The target is a DUF458 domain-containing protein from an unclassified member of the Caudoviricetes, the tailed phages. Its binding site consists mostly of β-strands, including one at the C-terminus, with nearby helices and loops also contributing.

Target sequence: MLRTAVLEEVRAYLGTVSEESRVYIGCDSSRHKDRDGNWMANYTTAIVVHNIDENGLGHGCRVFCDTHKLQDYDQRHDRPAMRMMQEAYHAVEAYQQLEDELIMREVEVHLDVNADPKHGSNCAMSMTMGYVRGVTGRDVMIKPDAFAASYAADHAVRGKFRVLQ

Starting binder sequence: MDRRLKLEFEIRDPDFPLTIEIEYDIENGTATVEVDSDDGPLDDKLAVWLVFFVPSLIQELLQ

This is the structural model for those sequences.
């Protein structure tokens, strides 16, 4: 679930933009071992608001993120199905927390699925998409392979970095 | 103390020069992203890219 402070920021921002604005909800995760050898997973939920005015003119995006750390009891490195389902749970929970604010808006839920089709993960992916679709009633999208590289190639993205106080 | 990082990404598309600014709050694990353009409506593909990219970037910063 989104922390109350994050939720309040999202609600406040949604109150400042038109109902033509679109909302994208996703969750991503990564695993690491702590010092004791226990697997830990970080789950970052993102809410993207594409600010679109009443004339259909886009005014940029605002992204809100919240991260939760959980102990990952799945000892097998090659079992991403449990993390995919947990990512879906986080996205659905965030949607449900914001449902009153989202009722008149277009919403998409985006799942970051890197399932290997050779190992039957297509069934777990289909069940996860069905779960999200069934609970939210919203369009569910899967991240395409090489999406970030294709977007970067199309738009020549580069970054700079500096510390704020 | 330094609780926030500012990351800037420049899109060098000559038709849509954009700056993406990310402010990340290290202590709370939260981020705010602003995308500016004077060139008109932003592509929905940018919003889709952000929904995948920003969480991935935050995961790297937590490492």
């Amino acid at each position: 679930m989104l922390r109350t402070a994050v939720l309040e920021e999202v609600r406040a921002y949604l109150g400042t933009v038109s109902e033509e604005s679109r909302v994208y909800i996703g969750c991503d995760s990564s695993r690491h071992k702590d010092r004791d050898g226990n697997w830990m997973a970080n789950y970052t939920t993102a809410i993207v608001v594409h600010n679109i005015d009443e004339n259909g003119l886009g005014h940029g995006c605002r992204v809100f993120c919240d991260t939760h750390k959980l102990q990952d009891y799945d000892q097998r490195h090659d079992r991403p199905a449990m993390r995919m389902m947990q990512e879906a749970y986080h996205a659905v929970e965030a949607y449900q927390q914001l449902e009153d604010e989202l009722i008149m808006r277009e919403v998409e839920v985006h799942l970051d699925v890197n399932a290997d089709p050779k190992h039957g993960s297509n069934c777990a992916m289909s069940m996860t998409m069905g779960y999200v679709r069934g609970v939210t009633g919203r369009d569910v999208m899967i991240k395409p392979d090489a999406f970030a590289a294709s977007y970067a190639a199309d738009h020549a993205v580069r970054g700079k970095f500096r510390v704020l106080q | 103390m330094d609780r926030r990082l500012k990351l800037e990404f420049e899109i060098r598309d000559p038709d849509f020069p954009l700056t993406i600014e990310i402010e990340y709050d290290i202590e709370n694990g939260t981020a705010t992203v602003e995308v500016d353009s004077d060139d008109g409506p932003l592509d929905d593909k940018l919003a889709v890219w952000l929904v995948f990219f920003v969480p991935s970037l935050i995961q790297e910063l937590l490492q």

The 63-residue minibinder starts with its first and third strands paired to target strands and its helix lying against the target's sheet. All structures and effects on binding described here are a prediction model's estimates, presumably reasonable but never measured. Each variant is made from and compared with the current lead, initially the starting binder.

## Variant 1: the loop before the helix

Q: What does D43->S do in the loop leading into the binder's helix?

A: It scores below the starting binder, which remains the current lead. D43 only grazes target H50, yet with serine the binder cannot be placed reliably. That faint contact does not explain the loss, though aspartate may help shape the loop or start the helix.

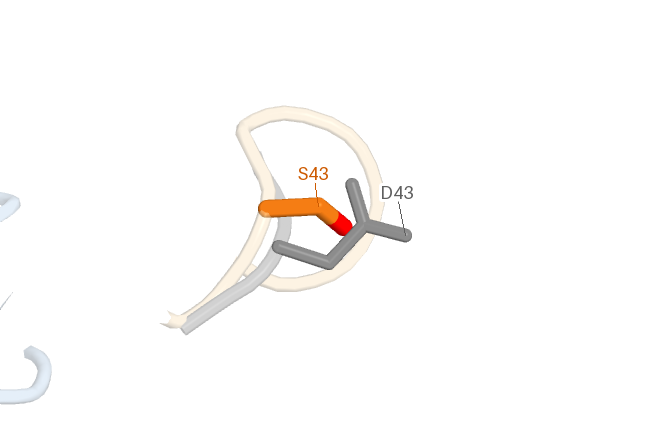
D43->S, with no target residue near enough to draw; close-ups show the old side chain in gray, the new one in orange and target residues in blue. Dashes in these pictures mark polar contacts in a single prediction; some don't hold up in repeat predictions, and the text doesn't count them.

## Variant 2: third strand and helix

Q: How does the binder fare with V33->L in its third strand and W49->G in its helix?

A: The pair is predicted to diminish binding and is dropped. V33 pairs its backbone with target V63 and packs against it, while W49 rests on target F147, A148 and Y151. The variant has no dependable pose. Glycine removes a large ring and tends to destabilize helices, and leucine may crowd the strand, but their effects cannot be separated.

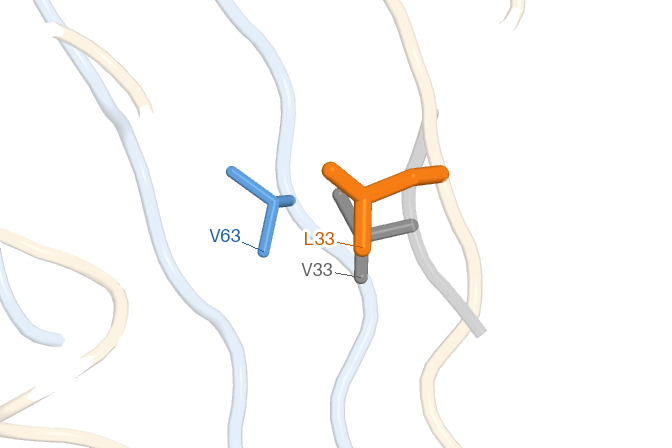
V33->L beside target V63.

## Variant 3: a charge and a hydroxyl

Q: What follows from R12->D in a binder loop together with F52->Y in the helix?

A: This variant scores above the current lead and replaces it. R12 made backbone hydrogen bonds to target H155 and A156 but held a positive charge near target R158. D12 gives up those bonds, removes the like-charge pairing and just brushes R158. Y52 keeps the ring's packing against target H110, D112, K143 and F147, adding hydrogen bonds to H110 and the K143 backbone. Either substitution, or both, could account for the gain.

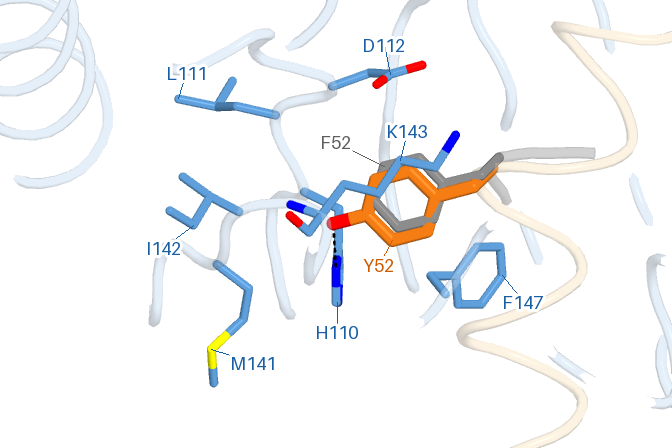
F52->Y among target residues including H110, D112, K143 and F147.

## Variant 4: helix position 50

Q: What happens with L50->F in the binder's helix?

A: Binding is predicted to diminish, so leucine stays. L50 touches target C61 and V63, whereas phenylalanine keeps only C61. Binder V35 gains packing against C61, but the rigid ring probably fits this patch less well than a branched side chain.

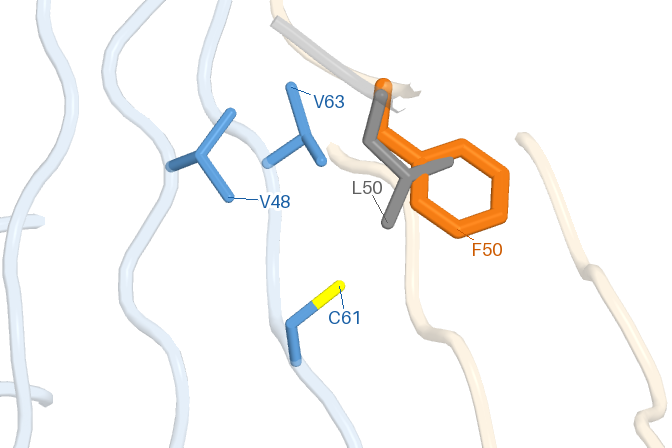
L50->F near target V48, C61 and V63.

## Variant 5: strand position 32

Q: How does T32->I in the binder's third strand compare?

A: It is predicted to boost binding and gives the new current lead. Threonine packed only against target R62, while isoleucine also reaches target E9 and F64. Both are β-branched and suit a strand, so the larger nonpolar surface is the likely benefit. Elsewhere, binder Q59 gains packing with target T44, and binder E23 leaves target L164.

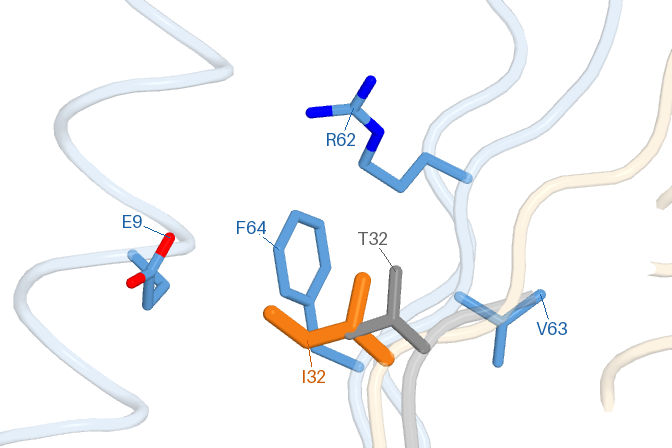
T32->I with target E9, R62, V63 and F64.

## Variant 6: loop position 13

Q: What is the effect of D13->T, just after the binder's first strand?

A: It scores about level with the current lead and is not adopted. D13 has no consistent target contact, and threonine only skims target Y151 and H155. Although binder D44 and Q59 pick up contacts elsewhere, this peripheral substitution seems to matter little.

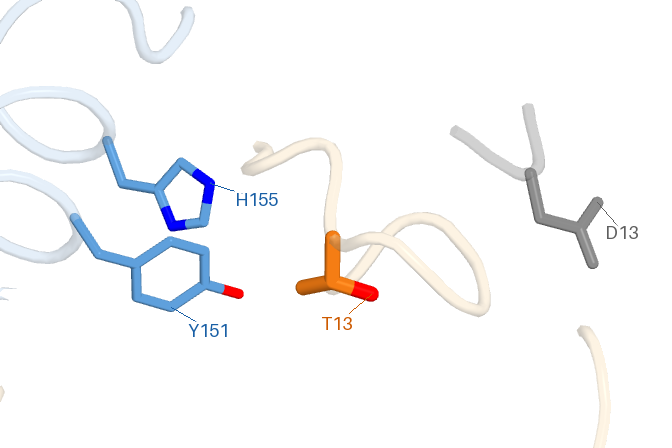
D13->T near target Y151 and H155, with the old binder overlaid on the new pose.

## Variant 7: helix position 47

Q: What does A47->L do on the target-facing side of the binder's helix?

A: The variant scores far below the current lead, so alanine remains. A47 sits against target Y24 and H50. Leucine keeps both and adds target C61, but binder D44 loses its hydrogen bond to H50, binder V48 loses Y24, and binder L50 loses C61. Despite new packing by binder L42, the extra bulk appears to push neighbors out of place.

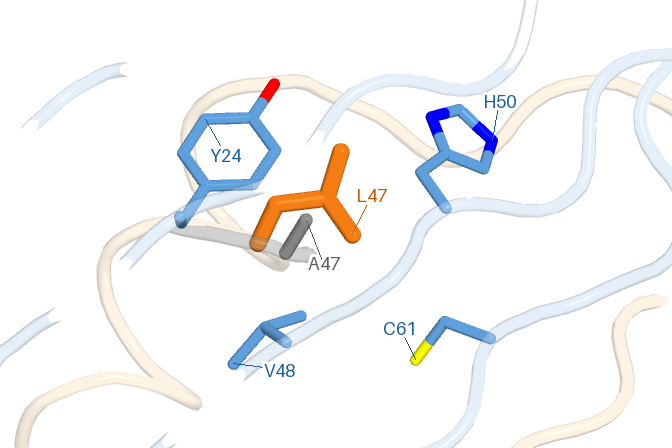
A47->L against target Y24, V48, H50 and C61.

## Variant 8: a loop aspartate and a helix proline

Q: What comes of combining D38->Y in a binder loop with P55->S in the helix?

A: Predicted binding diminishes sharply, and neither is kept. D38 had no stable target partner, while P55 nestled against target T44 and A46. The variant yields no trustworthy pose. Losing proline's compact nonpolar ring is a plausible cause, but the tyrosine may also contribute.

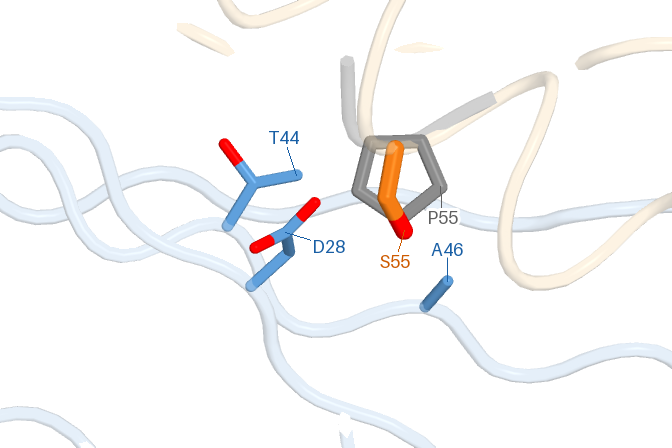
P55->S near target D28, T44 and A46.

## Variant 9: strand position 8

Q: How does E8->T affect the binder's first strand?

A: It scores below the current lead and is set aside. Both residues make a backbone hydrogen bond with target K160. Binder E10 gains a salt bridge to K160 and binder I11 meets target V157, while binder Q59 loses its packing against target T44. These contacts do not clearly explain the decline.

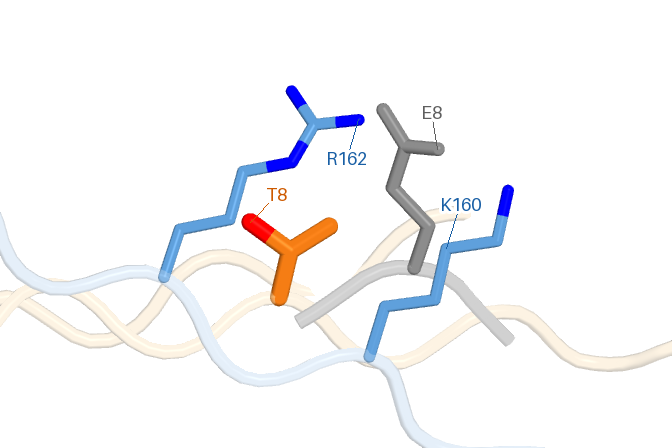
E8->T beside target K160 and R162, with the old binder overlaid on the new pose.

## Variant 10: position 43 again

Q: What about an aromatic residue in the binder's loop, D43->F?

A: This is predicted to diminish binding greatly, and aspartate stays. Where D43 scarcely reached target H50, phenylalanine packs against H50, G60 and C61. However, binder A47 loses H50, and binder R4 and K6 lose their backbone bonds to target L164 and R162. Since serine also fared worse, aspartate itself may support the local geometry.

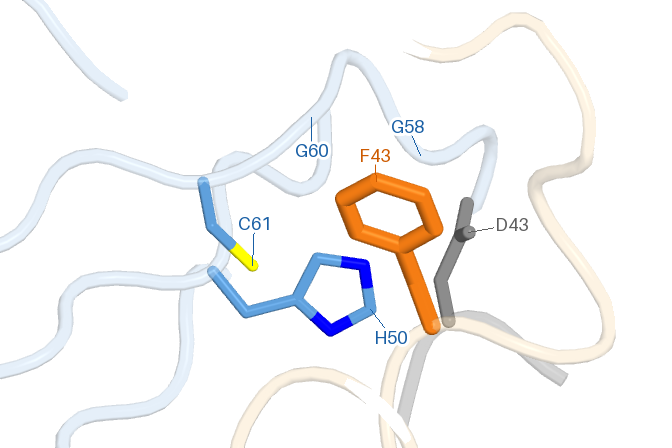
D43->F with target H50, G58, G60 and C61.

## Variant 11: positions 35 and 50

Q: How do V35->W in the binder's third strand and L50->K in its helix perform together?

A: They score far below the current lead and are discarded. V35 paired its backbone with target C61, and L50 lay against target C61 and V63. No reliable pose emerges afterward. Tryptophan may overfill this region and lysine may bury a charge in it, but neither is tested alone.

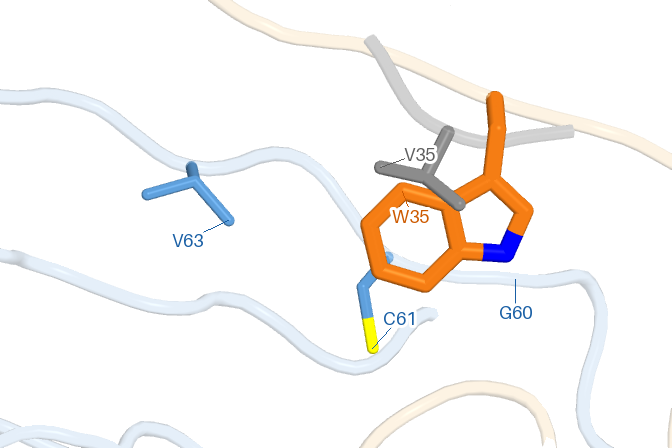
V35->W near target G60, C61 and V63.

## Variant 12: two acidic residues

Q: What results from E21->M in the binder's second strand plus D39->L in a loop?

A: Binding is predicted to diminish steeply, leaving the current lead in place. Methionine packs against target L164, which glutamate only grazed, and position 39 has no lasting target contact either way. The first strand shifts its pairing: target L164 and R162 now bond to the backbones of binder K6 and E8 instead of R4 and K6. Binder Q59 also loses packing with target T44. The contacts leave the size of the drop unexplained.

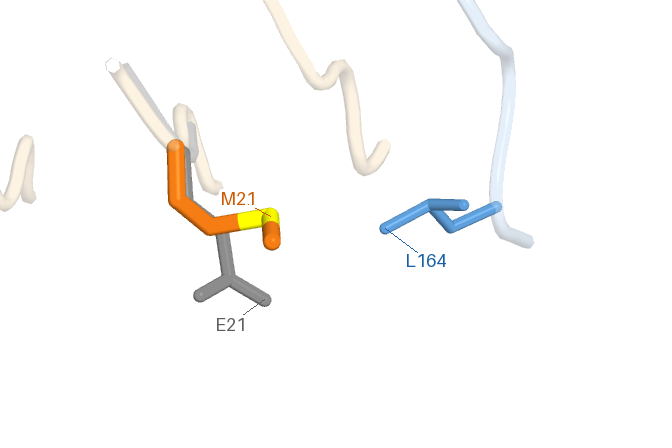
E21->M beside target L164.

## Variant 13: two valines

Q: What happens with I11->V and I32->V, in the binder's first and third strands?

A: The pair scores below the current lead, so both isoleucines stay. I11 packed against target H155, whereas valine merely brushes H155 and V157. V32 retains target R62 and F64 but loses E9. This fits a benefit from isoleucine's reach at position 32, though position 11 may share responsibility.

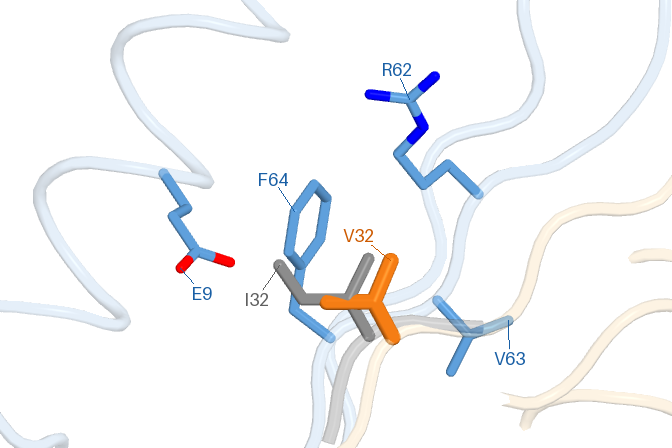
I32->V with target E9, R62, V63 and F64.

## Variant 14: helix position 51

Q: How does the binder respond to V51->W in its helix?

A: It scores far below the current lead, and valine is retained. V51 fits among target Y24, I25, V48 and H110. With tryptophan, the binder's placement becomes uncertain, probably because the large ring keeps the helix from seating on the sheet.

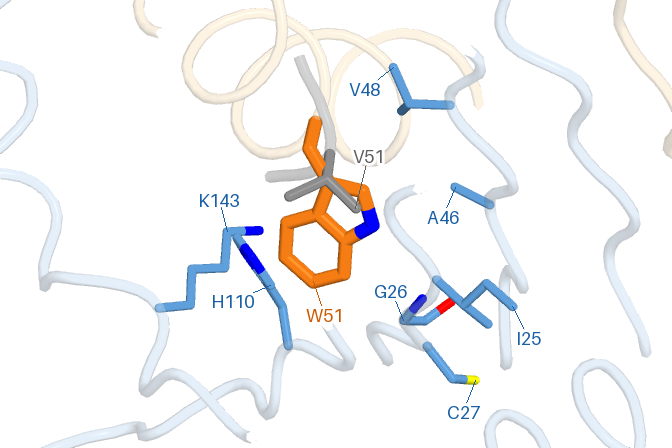
V51->W among target residues including I25, G26, V48 and H110.

## Variant 15: strand position 7

Q: What does L7->Y do in the binder's first strand?

A: Tyrosine is predicted to boost binding, and this variant becomes the current lead. Leucine touched target F161, while tyrosine spans F161 and V163. Binder K6 and E8 take over the backbone pairing with target L164 and R162, and binder V33 loses its packing against target V63. Variant 12 showed the same pairing shift, so the shift alone does not ensure a gain. The broad ring may simply cover this strand better.

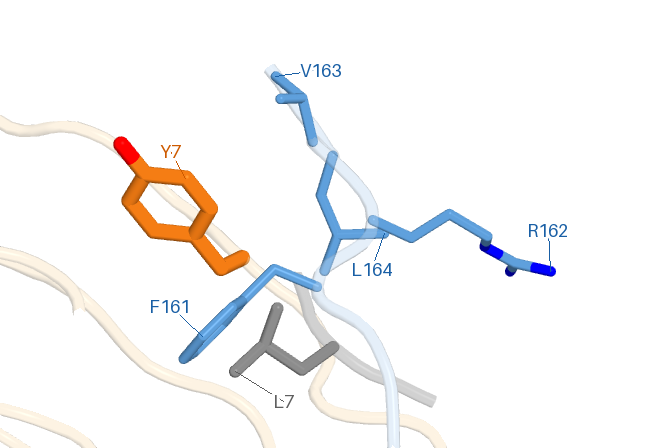
L7->Y along target F161, R162, V163 and L164, with the old binder overlaid on the new pose.

## Variant 16: helix position 53

Q: How does F53->W in the binder's helix compare?

A: It scores below the current lead and is not kept. Phenylalanine rests on target V157, and tryptophan contacts target A156 instead. Some packing appears elsewhere, but binder K6 and D12 lose their backbone bonds to target L164 and R158. The bigger ring may disturb the pairing along the target's C-terminal strand.

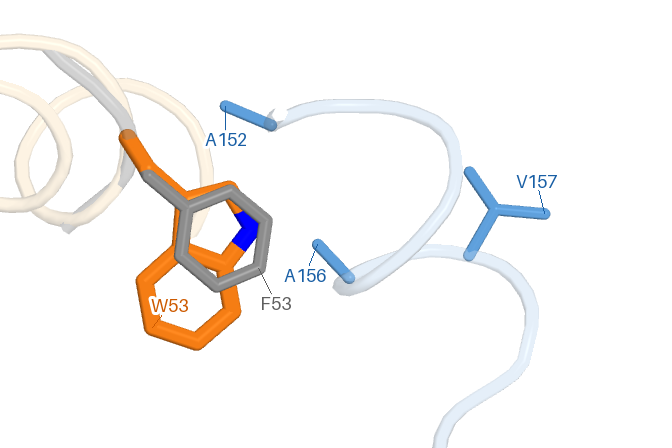
F53->W near target A152, A156 and V157.

## What the target favors

The best design is variant 15, which carries L7->Y, R12->D, T32->I and F52->Y. It scores far above the starting binder, and its interface is predicted with confidence.

Final binder sequence: MDRRLKYEFEIDDPDFPLTIEIEYDIENGTAIVEVDSDDGPLDDKLAVWLVYFVPSLIQELLQ

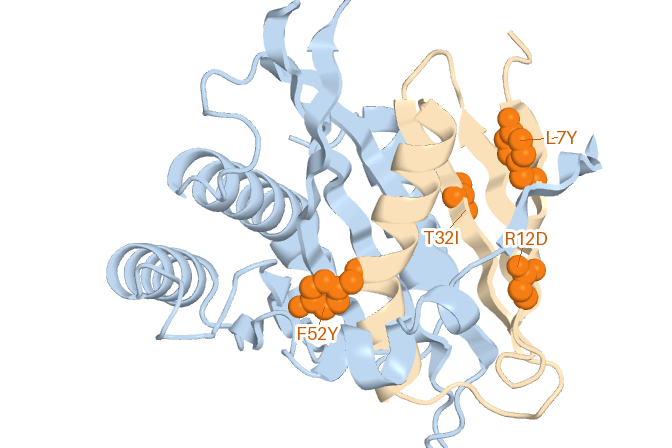
The final complex, with the target in pale blue, the binder in pale orange and the side chains that differ from the start as orange spheres.

The predictions favor a binder that pairs with two target strands. Binder K6, E8, E10 and D12 make backbone bonds along target R158 to L164, and binder G29, A31, V33 and V35 do so along target C61 to T67. These strands benefit from side chains that cover more surface: tyrosine at binder position 7 over target F161 and V163, and isoleucine at 32 against target E9, R62 and F64. Glutamate is preferred to threonine at 8.

On the binder's helix, the predictions favor small nonpolar residues at 47 and 51, leucine at 50 and phenylalanine at 53. Polar contacts flank this core, with binder D44 engaging target R22, Y24 and H50, and binder Q59 engaging target S30 and T44. A hydrogen-bonding tyrosine at binder position 52 and an aspartate at 12, near target R158, are favored as a pair.

The predictions argue against adding bulk where the helix meets the target, and against replacing binder D43 despite its faint contact. Evidence from paired substitutions, which is less certain, also favors keeping binder W49, P55, the valines at 33 and 35, and the acidic residues at 21 and 39, and avoiding a charge at 50.